# Editing an antibody Fv against a DUF1488 family protein

The starting design is a 236-residue antibody Fv with no reliably predicted position on its target, a DUF1488 family protein from Comamonadaceae. All structures and effects on binding here are computed, not measured.

Target: MASLSISNAVAGLDGIEFTGTAGALQQRFVLYRDGLEDLEYQLFETDEALMQAFLRHKLHIAKVAAKALDEGKAGPRMIVLQSLLL

Starting design: VH: EVQLVESGGGLVKPGGSLRLSCAASGFTFDFHVFNWVRQAPGKGLEWVGRIFPNAEDPPTDYAAPVKGRFTISRDDSKNTLYLQMNSLKSEDTAVYYCTTMDPDLFTGHYFDYWGQGTLVTVSS VL: QSVLTQPPSVSGAPGQRVTISCTGSSSNVGLKDRVYWYQQLPGTAPKLIIYGGEFRASGVPDRFSASKSGPSASLAITGLQAEDEADYYCQSFSESENNFLVFGTGTKVTVL

Backbone model:
Amino acid sequence: MASLSISNAVAGLDGIEFTGTAGALQQRFVLYRDGLEDLEYQLFETDEALMQAFLRHKLHIAKVAAKALDEGKAGPRMIVLQSLLL
Amino acid sequence: EVQLVESGGGLVKPGGSLRLSCAASGFTFDFHVFNWVRQAPGKGLEWVGRIFPNAEDPPTDYAAPVKGRFTISRDDSKNTLYLQMNSLKSEDTAVYYCTTMDPDLFTGHYFDYWGQGTLVTVSS
Amino acid sequence: QSVLTQPPSVSGAPGQRVTISCTGSSSNVGLKDRVYWYQQLPGTAPKLIIYGGEFRASGVPDRFSASKSGPSASLAITGLQAEDEADYYCQSFSESENNFLVFGTGTKVTVL
């Protein structure tokens, strides 16, 4: 399973959009705010709080994103991460 | 099958200390936020504190009645959560639960996981 | 400290509908959109039944529903069954303290 690096993470109303790079492949992803809020048992009232939550889980999110690429989900549309389980 | 199992409860005198453990199996421990929740006999649920994932110095938060006396820690290599309780008082008498949530971001199917609880009795 | 107020008890006959209210009781606590509901059967740990204000957790029958109206949240149980006899807690977050968890006072549901 190729490693995936995360770049260009942007916090917004709906969650975090980011680019995952695995070798030559670049893919946009979105992780919805509600899932992180439920996982952390807290609400994120600012984009910075949401970004800090994203960063606390960054390595795990990269693994989940890499698994989505290994499953052949790469494409021109954003991949929506459905679960943070591996 | 996900499982959380608390242990380490017992009888202790006021001013004493106990360390509770919560052993986890069946899921990836190192990315979860864990909460400790307690329930005094015949009473409702009370949040005690939480610990975030972070390998070196995980952030923690504590409810006011326990801040400065209780410490939550985690050992991801053992899939175990700990609650160190110092300077115990009679009002700390309760069943202590560890709990976490396992969200599925797309399907809307969410599960929580709770241990069975471990009883702490603080009495002279 | 902030508290969410619930009625201490409600009761109904089998097949009936019961509702449980959950309301912020301090001047600096209001309900947020993300209210959780837990069922605690006698002698057991709590179990999540409603998350995110209105969504049923996995495996929860559709006779359980939740809604929010202004500063109050409500859990409804229709088609009341003997197995629904339990304690029920709402849970939300403190607005003044870093979104710390706040549980409701609890409601005992009795099936007559």
């Amino acid at each position: 399973m190729a490693s995936l690096s995360i770049s260009n993470a942007v916090a917004g109303l709906d969650g975090i959009e980011f680019t995952g790079t695995a070798g030559a492949l670049q893919q946009r992803f979105v992780l919805y705010r509600d899932g992180l809020e439920d996982l952390e048992y807290q609400l994120f009232e600012t984009d910075e709080a949401l970004m800090q939550a994203f960063l606390r889980h960054k390595l795990h999110i990269a693994k989940v994103a890499a698994k989505a690429l290994d499953e052949g989900k790469a494409g021109p549309r954003m991949i929506v991460l459905q679960s943070l389980l591996l | 099958e996900v499982q959380l199992v608390e242990s380490g409860g017992g009888l202790v005198k006021p001013g004493g200390s106990l360390r509770l453990s919560c052993a986890a199996s069946g899921f990836t421990f190192d990315f979860h936020v864990f909460n400790w929740v307690r329930q005094a006999p015949g009473k409702g649920l009370e949040w005690v504190g939480r610990i975030f994932p972070n390998a070196e110095d995980p952030p923690t938060d504590y409810a006011a009645p326990v801040k400065g006396r209780f410490t939550i820690s985690r050992d991801d290599s053992k899939n175990t959560l700990y609650l160190q309780m110092n300077s115990l008082k009679s009002e700390d008498t309760a069943v202590y639960y560890c709990t976490t949530m396992d969200p599925d971001l797309f399907t809307g199917h969410y599960f929580d996981y709770w241990g069975q609880g471990t009883l702490v009795t603080v009495s002279s | 400290q902030s508290v969410l107020t619930q009625p201490p008890s409600v009761s109904g006959a089998p097949g009936q509908r019961v509702t449980i209210s959950c309301t912020g009781s301090s001047s600096n606590v209001g309900l947020k959109d993300r209210v959780y509901w837990y069922q605690q059967l006698p002698g057991t740990a709590p179990k999540l039944i409603i998350y995110g204000g209105e969504f049923r957790a996995s495996g929860v029958p559709d006779r359980f529903s939740a809604s929010k109206s202004g500063p109050s949240a409500s859990l409804a149980i229709t088609g009341l069954q003997a197995e629904d006899e339990a304690d029920y807690y709402c849970q939300s977050f403190s607005e003044s303290e870093n979104n710390f968890l706040v549980f409701g006072t609890g409601t005992k549901v009795t099936v007559l």

Binder residues are labelled VH or VL, and numbering is sequential along each chain. Each candidate is made from the best design so far, called the parent.

## 1. VH R50D, VH F106R and VL Y51H

With these edits, the binder is expected to bind less tightly. They reverse a charge in CDR-H2, replace a CDR-H3 ring with a positive side chain and shrink a framework ring. Neither design has a dependable pose, so contacts cannot explain the loss. The starting design remains the parent.

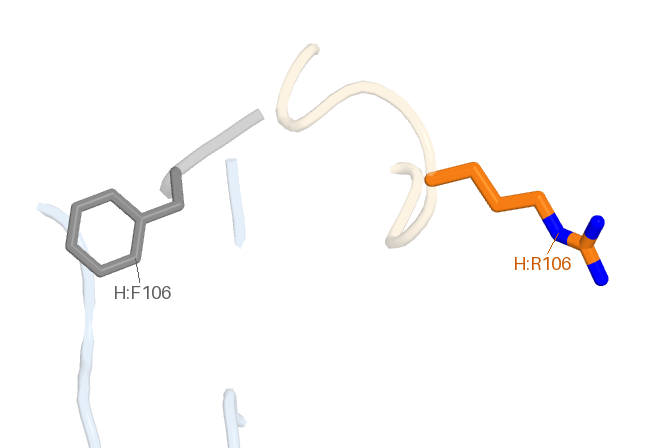
VH F106R, with the parent overlaid on the new pose and no target residue in range; close-ups show old side chains in gray, new ones in orange and target residues in blue. These views use one predicted model apiece and draw its polar contacts as dashes; some don't hold up in repeat predictions, and the text doesn't count them.

## 2. VH N35S and VH T99S

Applied to the parent, this pair is predicted to disfavor binding. Both edits shorten polar side chains, in CDR-H1 and CDR-H3 respectively. The binder's placement stays uncertain, and neither is kept.

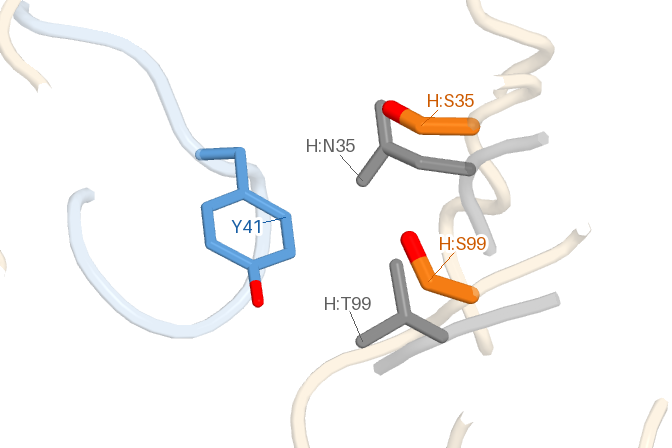
VH N35S and VH T99S with target Y41.

## 3. VH F106W, VL R34T and VL L101V

Following these edits, computed affinity decreases relative to the parent. The CDR-H3 ring grows, CDR-L1 loses a positive charge and a CDR-L3 hydrophobic side chain shortens. There is no trustworthy interface to interpret, and the parent stays.

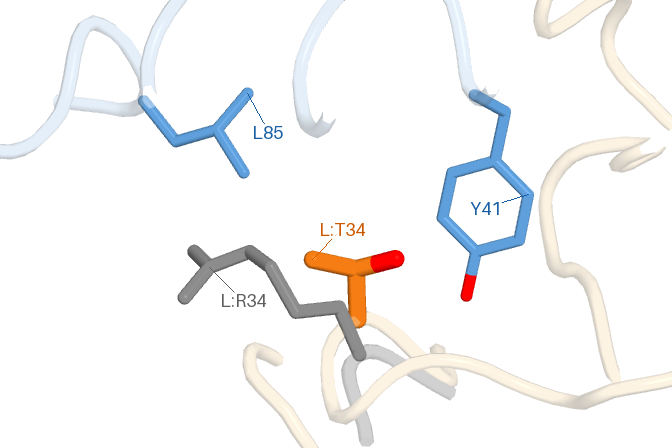
VL R34T with target Y41 and L85, the parent overlaid on the new pose.

## 4. VH F31M, VH D102S and VH D104Y

Introduced together, these edits compromise predicted affinity. A flexible side chain replaces a CDR-H1 ring, and CDR-H3 sheds two negative charges. The pose remains unresolved, and the set is dropped.

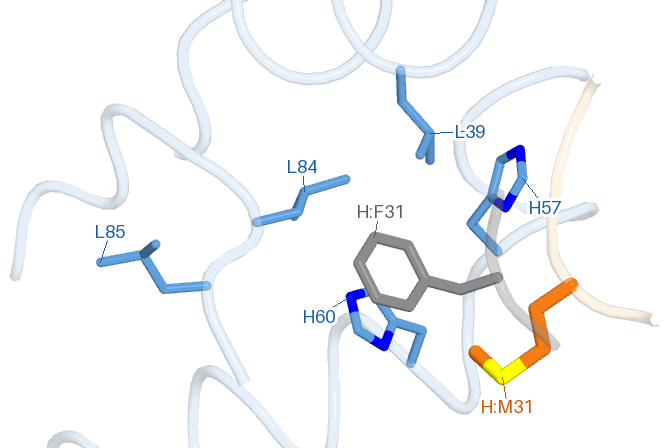
VH F31M with target L39, H57, H60, L84 and L85.

## 5. VH F31Y, VH D102N and VL F93L

Modelled with the target, this variant is seemingly a weaker binder. It adds a hydroxyl in CDR-H1, neutralizes an acid in CDR-H3 and removes a ring from CDR-L3. Without a settled pose, the cause is unclear. The parent is unchanged.

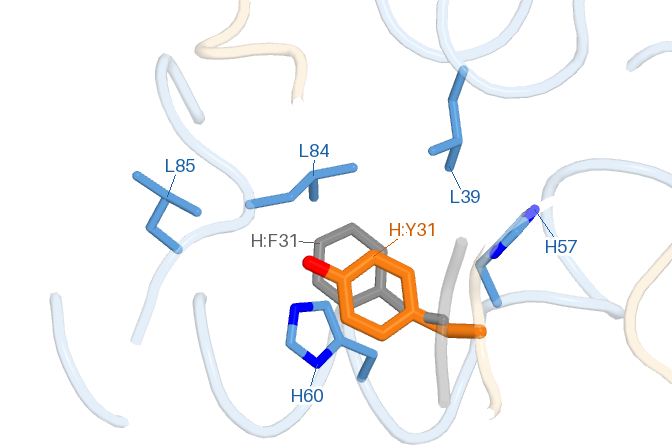
VH F31Y with target L39, H57, H60, L84 and L85.

## 6. VH F52E and VH F106D

When introduced into the parent, these edits impair predicted binding. Acids replace aromatic rings in CDR-H2 and CDR-H3. Charged groups are costlier to bury, but no reliable structure shows whether that matters here. Both edits are discarded.

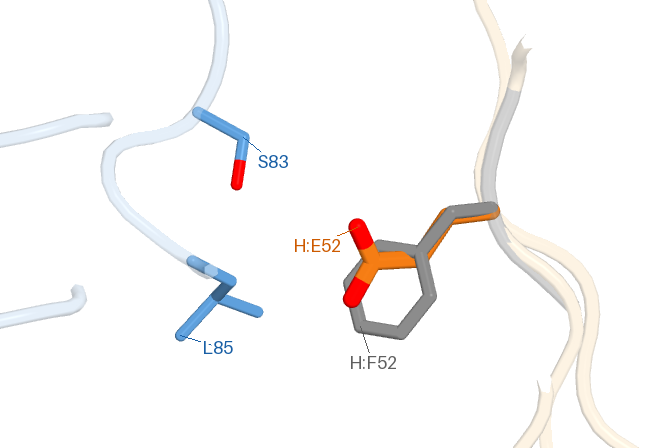
VH F52E with target S83 and L85, the parent overlaid on the new pose.

## 7. VH F31E, VH P53L and VL F93R

With this set, the binder is expected to hold the target less tightly. Rings in CDR-H1 and CDR-L3 become charged side chains, and CDR-H2 loses a backbone-restricting proline. Placement is too uncertain to suggest a reason, and the parent stays.

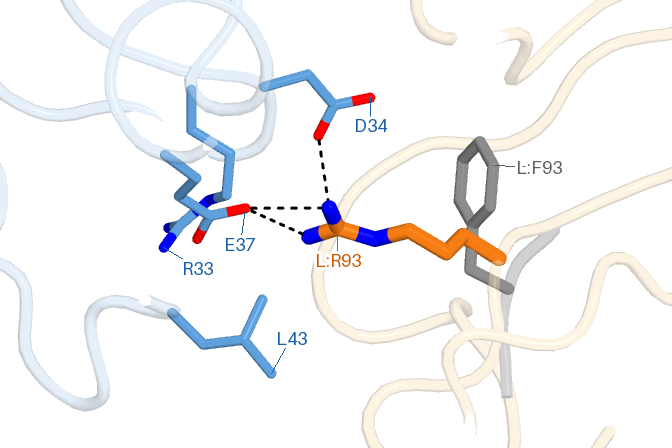
VL F93R with target R33, D34, E37 and L43, the parent overlaid on the new pose.

## 8. VH D102G, VL Y51W and VL F93L

Applied to the parent, these edits disfavor modelled binding. Glycine allows CDR-H3 more freedom, a framework ring grows and CDR-L3 loses an aromatic group. No clear binding mode emerges, and none is retained.

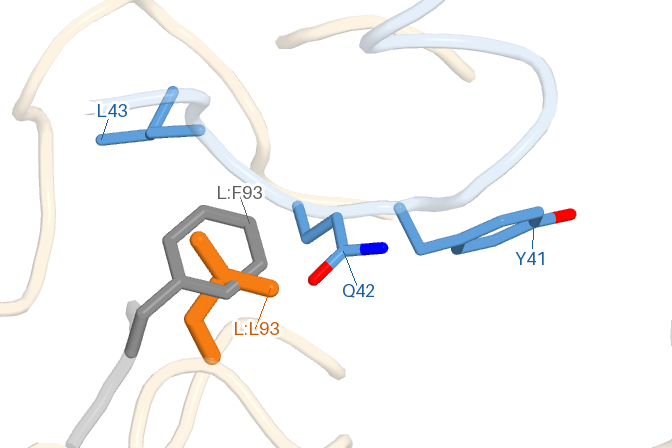
VL F93L with target Y41, Q42 and L43.

## 9. VH F52N and VL R34G

Predicted affinity falls below the parent's after these edits. A small amide replaces a CDR-H2 ring, and a CDR-L1 side chain disappears entirely. The contacts remain unknown, and the starting design is still the parent.

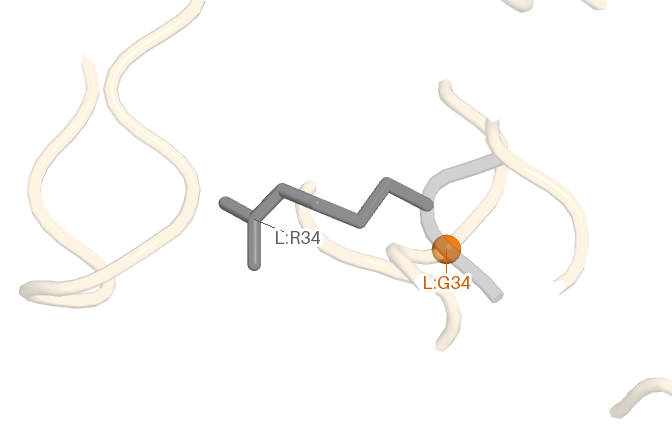
VL R34G, with the parent overlaid on the new pose and no target residue near enough to draw.

## 10. VH Y110G, VL Y36F and VL L101S

These edits give the binder a poorer computed affinity. They strip a ring from CDR-H3, a hydroxyl from CDR-L1 and hydrophobic bulk from CDR-L3. Again there is no credible pose to read, and the set is dropped.

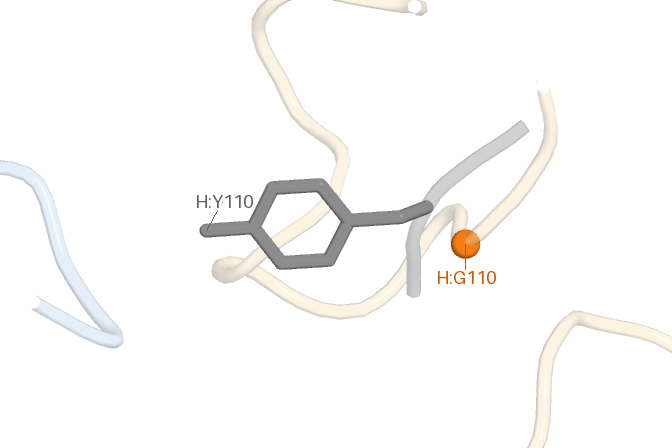
VH Y110G, with the parent overlaid on the new pose and no target residue in range.

## 11. VH F31Y and VH M101R

Modelled in complex, this variant appears to be a stronger binder, and it becomes the parent. The Fv now has a defined position. In CDR-H1, VH Y31 rests against target L39 and H60, and its backbone hydrogen-bonds to target H57. In CDR-H3, VH R101 lies against target D38 and Y41, hydrogen-bonding to the latter through its own backbone.

A long, positive side chain plausibly suits this site, where an acidic helix runs into a loop. VH F31Y also appears in the weaker candidate 5, which might point to the arginine, but the accompanying edits differ and neither edit is isolated.

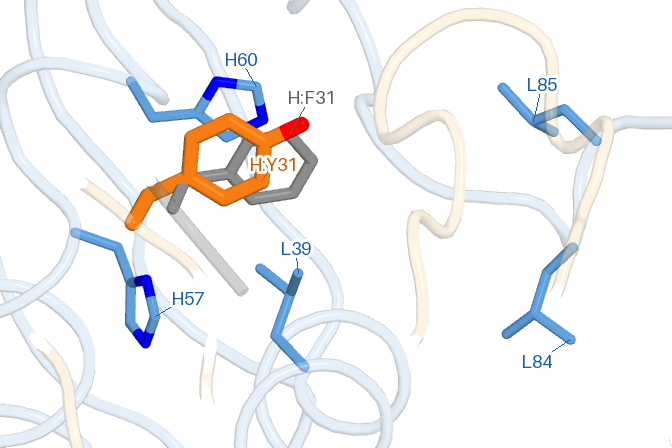
VH F31Y with target L39, H57, H60, L84 and L85.

## 12. VH F106L, VH Y110I and VL N99S

When introduced into the new parent, these edits have essentially no effect on predicted binding. In CDR-H3, VH F106 touches target A68 and K73, whereas the leucine finds no consistent partner. VH I110 still meets target D38 but cannot make the tyrosine's hydrogen bond. In CDR-L3, VL S99 preserves the contact with target Q42 and the hydrogen bond to the backbone of target L43, and adds packing against that leucine.

Elsewhere, VH Y31 gains a hydrogen bond to target K63 and VL R34 reaches target E37, while VH V33 leaves target L39. Gains and losses may cancel. Candidate 11 remains the parent.

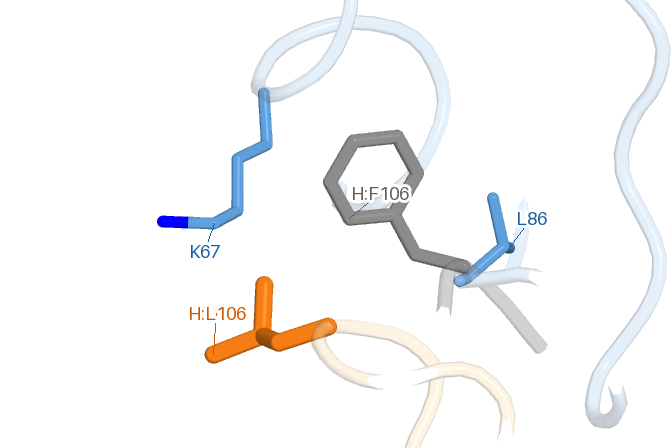
VH F106L with target K67 and L86, the parent overlaid on the new pose.

## 13. VH V33I, VH Y110L and VL L101F

With these edits, the binder is expected to bind far less tightly, and its pose becomes uncertain again. In the parent, VH V33 of CDR-H1 sits against target L39, E40 and Y41. VL L101 also touches target Y41, and VH Y110 hydrogen-bonds to target D38.

Enlarging two side chains around target Y41 may crowd it. Candidate 12 tolerates losing the VH Y110 hydrogen bond, so that loss alone seems a less likely cause, although the edits cannot be separated. The parent stays.

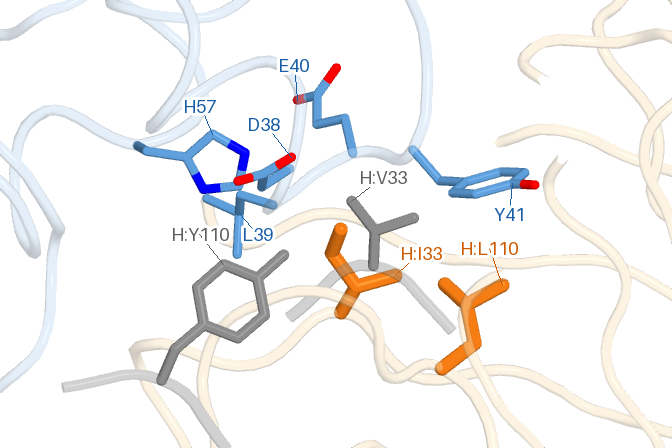
VH V33I and VH Y110L with target D38, L39, E40, Y41 and H57.

## 14. VH N35P, VH F52P and VH F106L

Applied to the parent, this set is predicted to favor binding, and it is carried forward. VH P35 keeps the asparagine's contact with target Y41. VH P52 meets target R56, whereas the phenylalanine lies against target E40 and Q42. VH L106 exchanges target A68 and K73 for V64 and K67, a helical surface where valine and the hydrocarbon stem of lysine could suit a leucine.

VH P59 also reaches target R56, and VH Y31 gains packing and a hydrogen bond with target K63. VL K32 loses its salt bridge to target E45. Since VH L106 has no lasting contact in candidate 12, its fit probably depends on the accompanying edits.

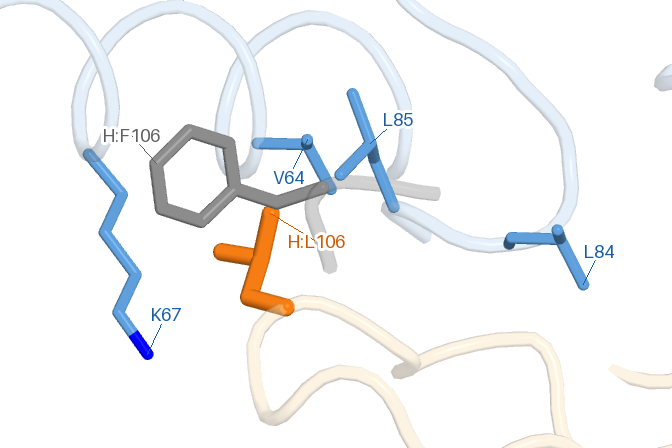
VH F106L with target V64, K67, L84 and L85, the parent overlaid on the new pose.

## 15. VH H32Y, VH P35N and VL D33S

Following these edits, computed affinity increases greatly, making this candidate the parent. In CDR-H1, VH H32 has no stable partner, but the larger tyrosine ring reaches target H60. VH position 35 reverts to asparagine and still touches target Y41, so proline is not needed for that contact.

VL position 33, in CDR-L1, makes no persistent contact before or after, although removing its charge might ease the approach to the target's acidic helix. Along that helix, VH P103 gains contact with target D38, VH L105 meets target G35, and VH Y110 regains its hydrogen bond to target D38. The hydrogen bond from VH Y31 to target K63 is lost, as is the salt bridge from VL R34 to target D34. Closer seating of CDR-H3 may explain the gain, but no single edit can be credited.

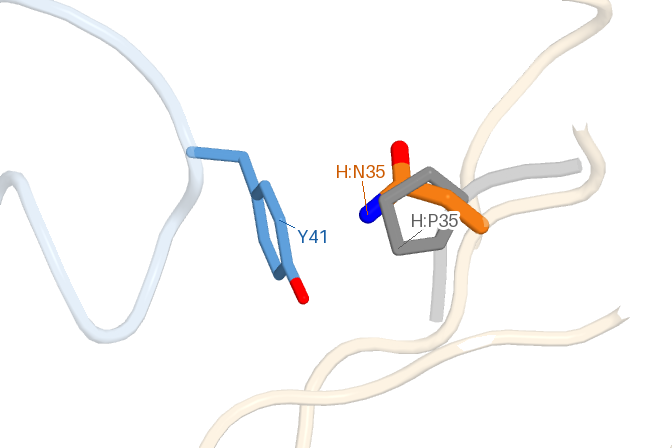
VH P35N with target Y41.

## 16. VL K32R, VL F55N and VL F100Y

Introduced into the binder, these edits severely compromise predicted affinity, and they are not kept. In CDR-L1, VL K32 lies against target L43, which the arginine only grazes. In CDR-L2, VL F55 covers target L84, whereas the small, polar asparagine merely brushes target L85. Neither ring at VL position 100, in CDR-L3, holds a target contact.

VL Y51 loses its hydrogen bond to the backbone of target S83, and VH Y110 loses contact with the same serine. In exchange, VL Y51 touches target L85 and VL R34 recovers its salt bridge to target D34. A looser hold on the target's hydrophobic C-terminal tail is a plausible cause of the drop.

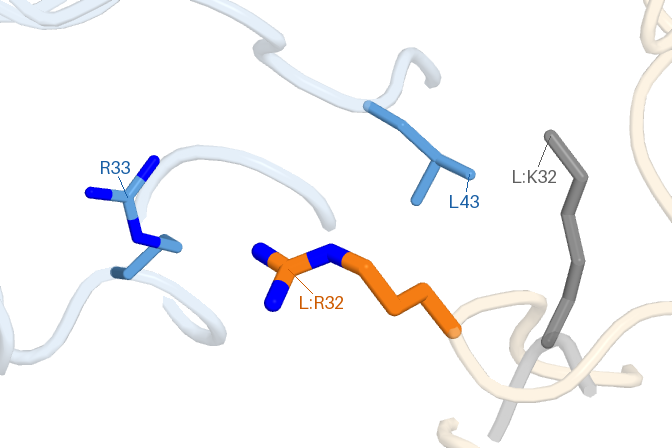
VL K32R with target R33 and L43.

## The final design

Candidate 15 is the best overall, with a confidently modelled interface and far better predicted binding than the start. It carries VH F31Y, H32Y, F52P, M101R and F106L, plus VL D33S.

Final design: VH: EVQLVESGGGLVKPGGSLRLSCAASGFTFDYYVFNWVRQAPGKGLEWVGRIPPNAEDPPTDYAAPVKGRFTISRDDSKNTLYLQMNSLKSEDTAVYYCTTRDPDLLTGHYFDYWGQGTLVTVSS VL: QSVLTQPPSVSGAPGQRVTISCTGSSSNVGLKSRVYWYQQLPGTAPKLIIYGGEFRASGVPDRFSASKSGPSASLAITGLQAEDEADYYCQSFSESENNFLVFGTGTKVTVL

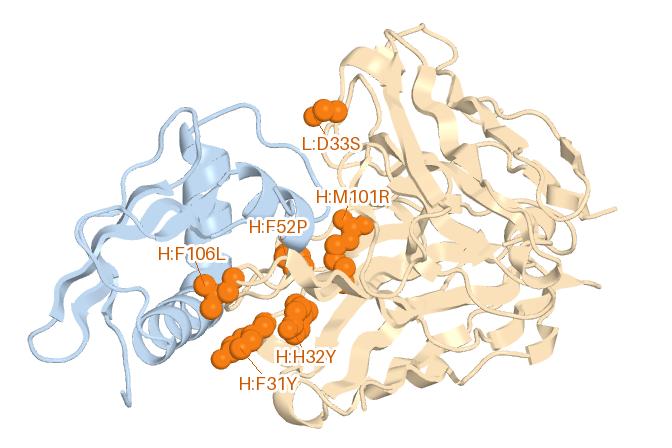
The final complex, with the target pale blue, the binder pale orange and side chains that differ from the start as orange spheres.

## What this target wants from a binder

The predictions favor positive and hydrogen-bonding side chains along the target's acidic helix. VL R34 forms salt bridges with target E37 and D38. VH Y110 and VL Y36 hydrogen-bond to that aspartate, and VH R101 bonds to its backbone.

In the adjoining loop, they favor a close fit around target Y41, supplied by VH V33, N35, R50 and R101 and by VL F93 and L101. VL N98 extends the interface with hydrogen bonds to target L43 and E45.

On the target's other contacted helix, rings and aliphatic groups are favored: VH Y31 and Y32 at target H60, CDR-H2 prolines at target R56 and H57, and VH L106 at target V64, K67 and A68. Toward the tail, VH L105 pairs backbones with target Q82, while the aromatic VL Y51 and F55 cover target L84.

The predictions argue against combinations that add bulk around target Y41 or replace the ring at target L84 with a small polar group. Because every candidate combines edits, these preferences at individual positions remain inferences.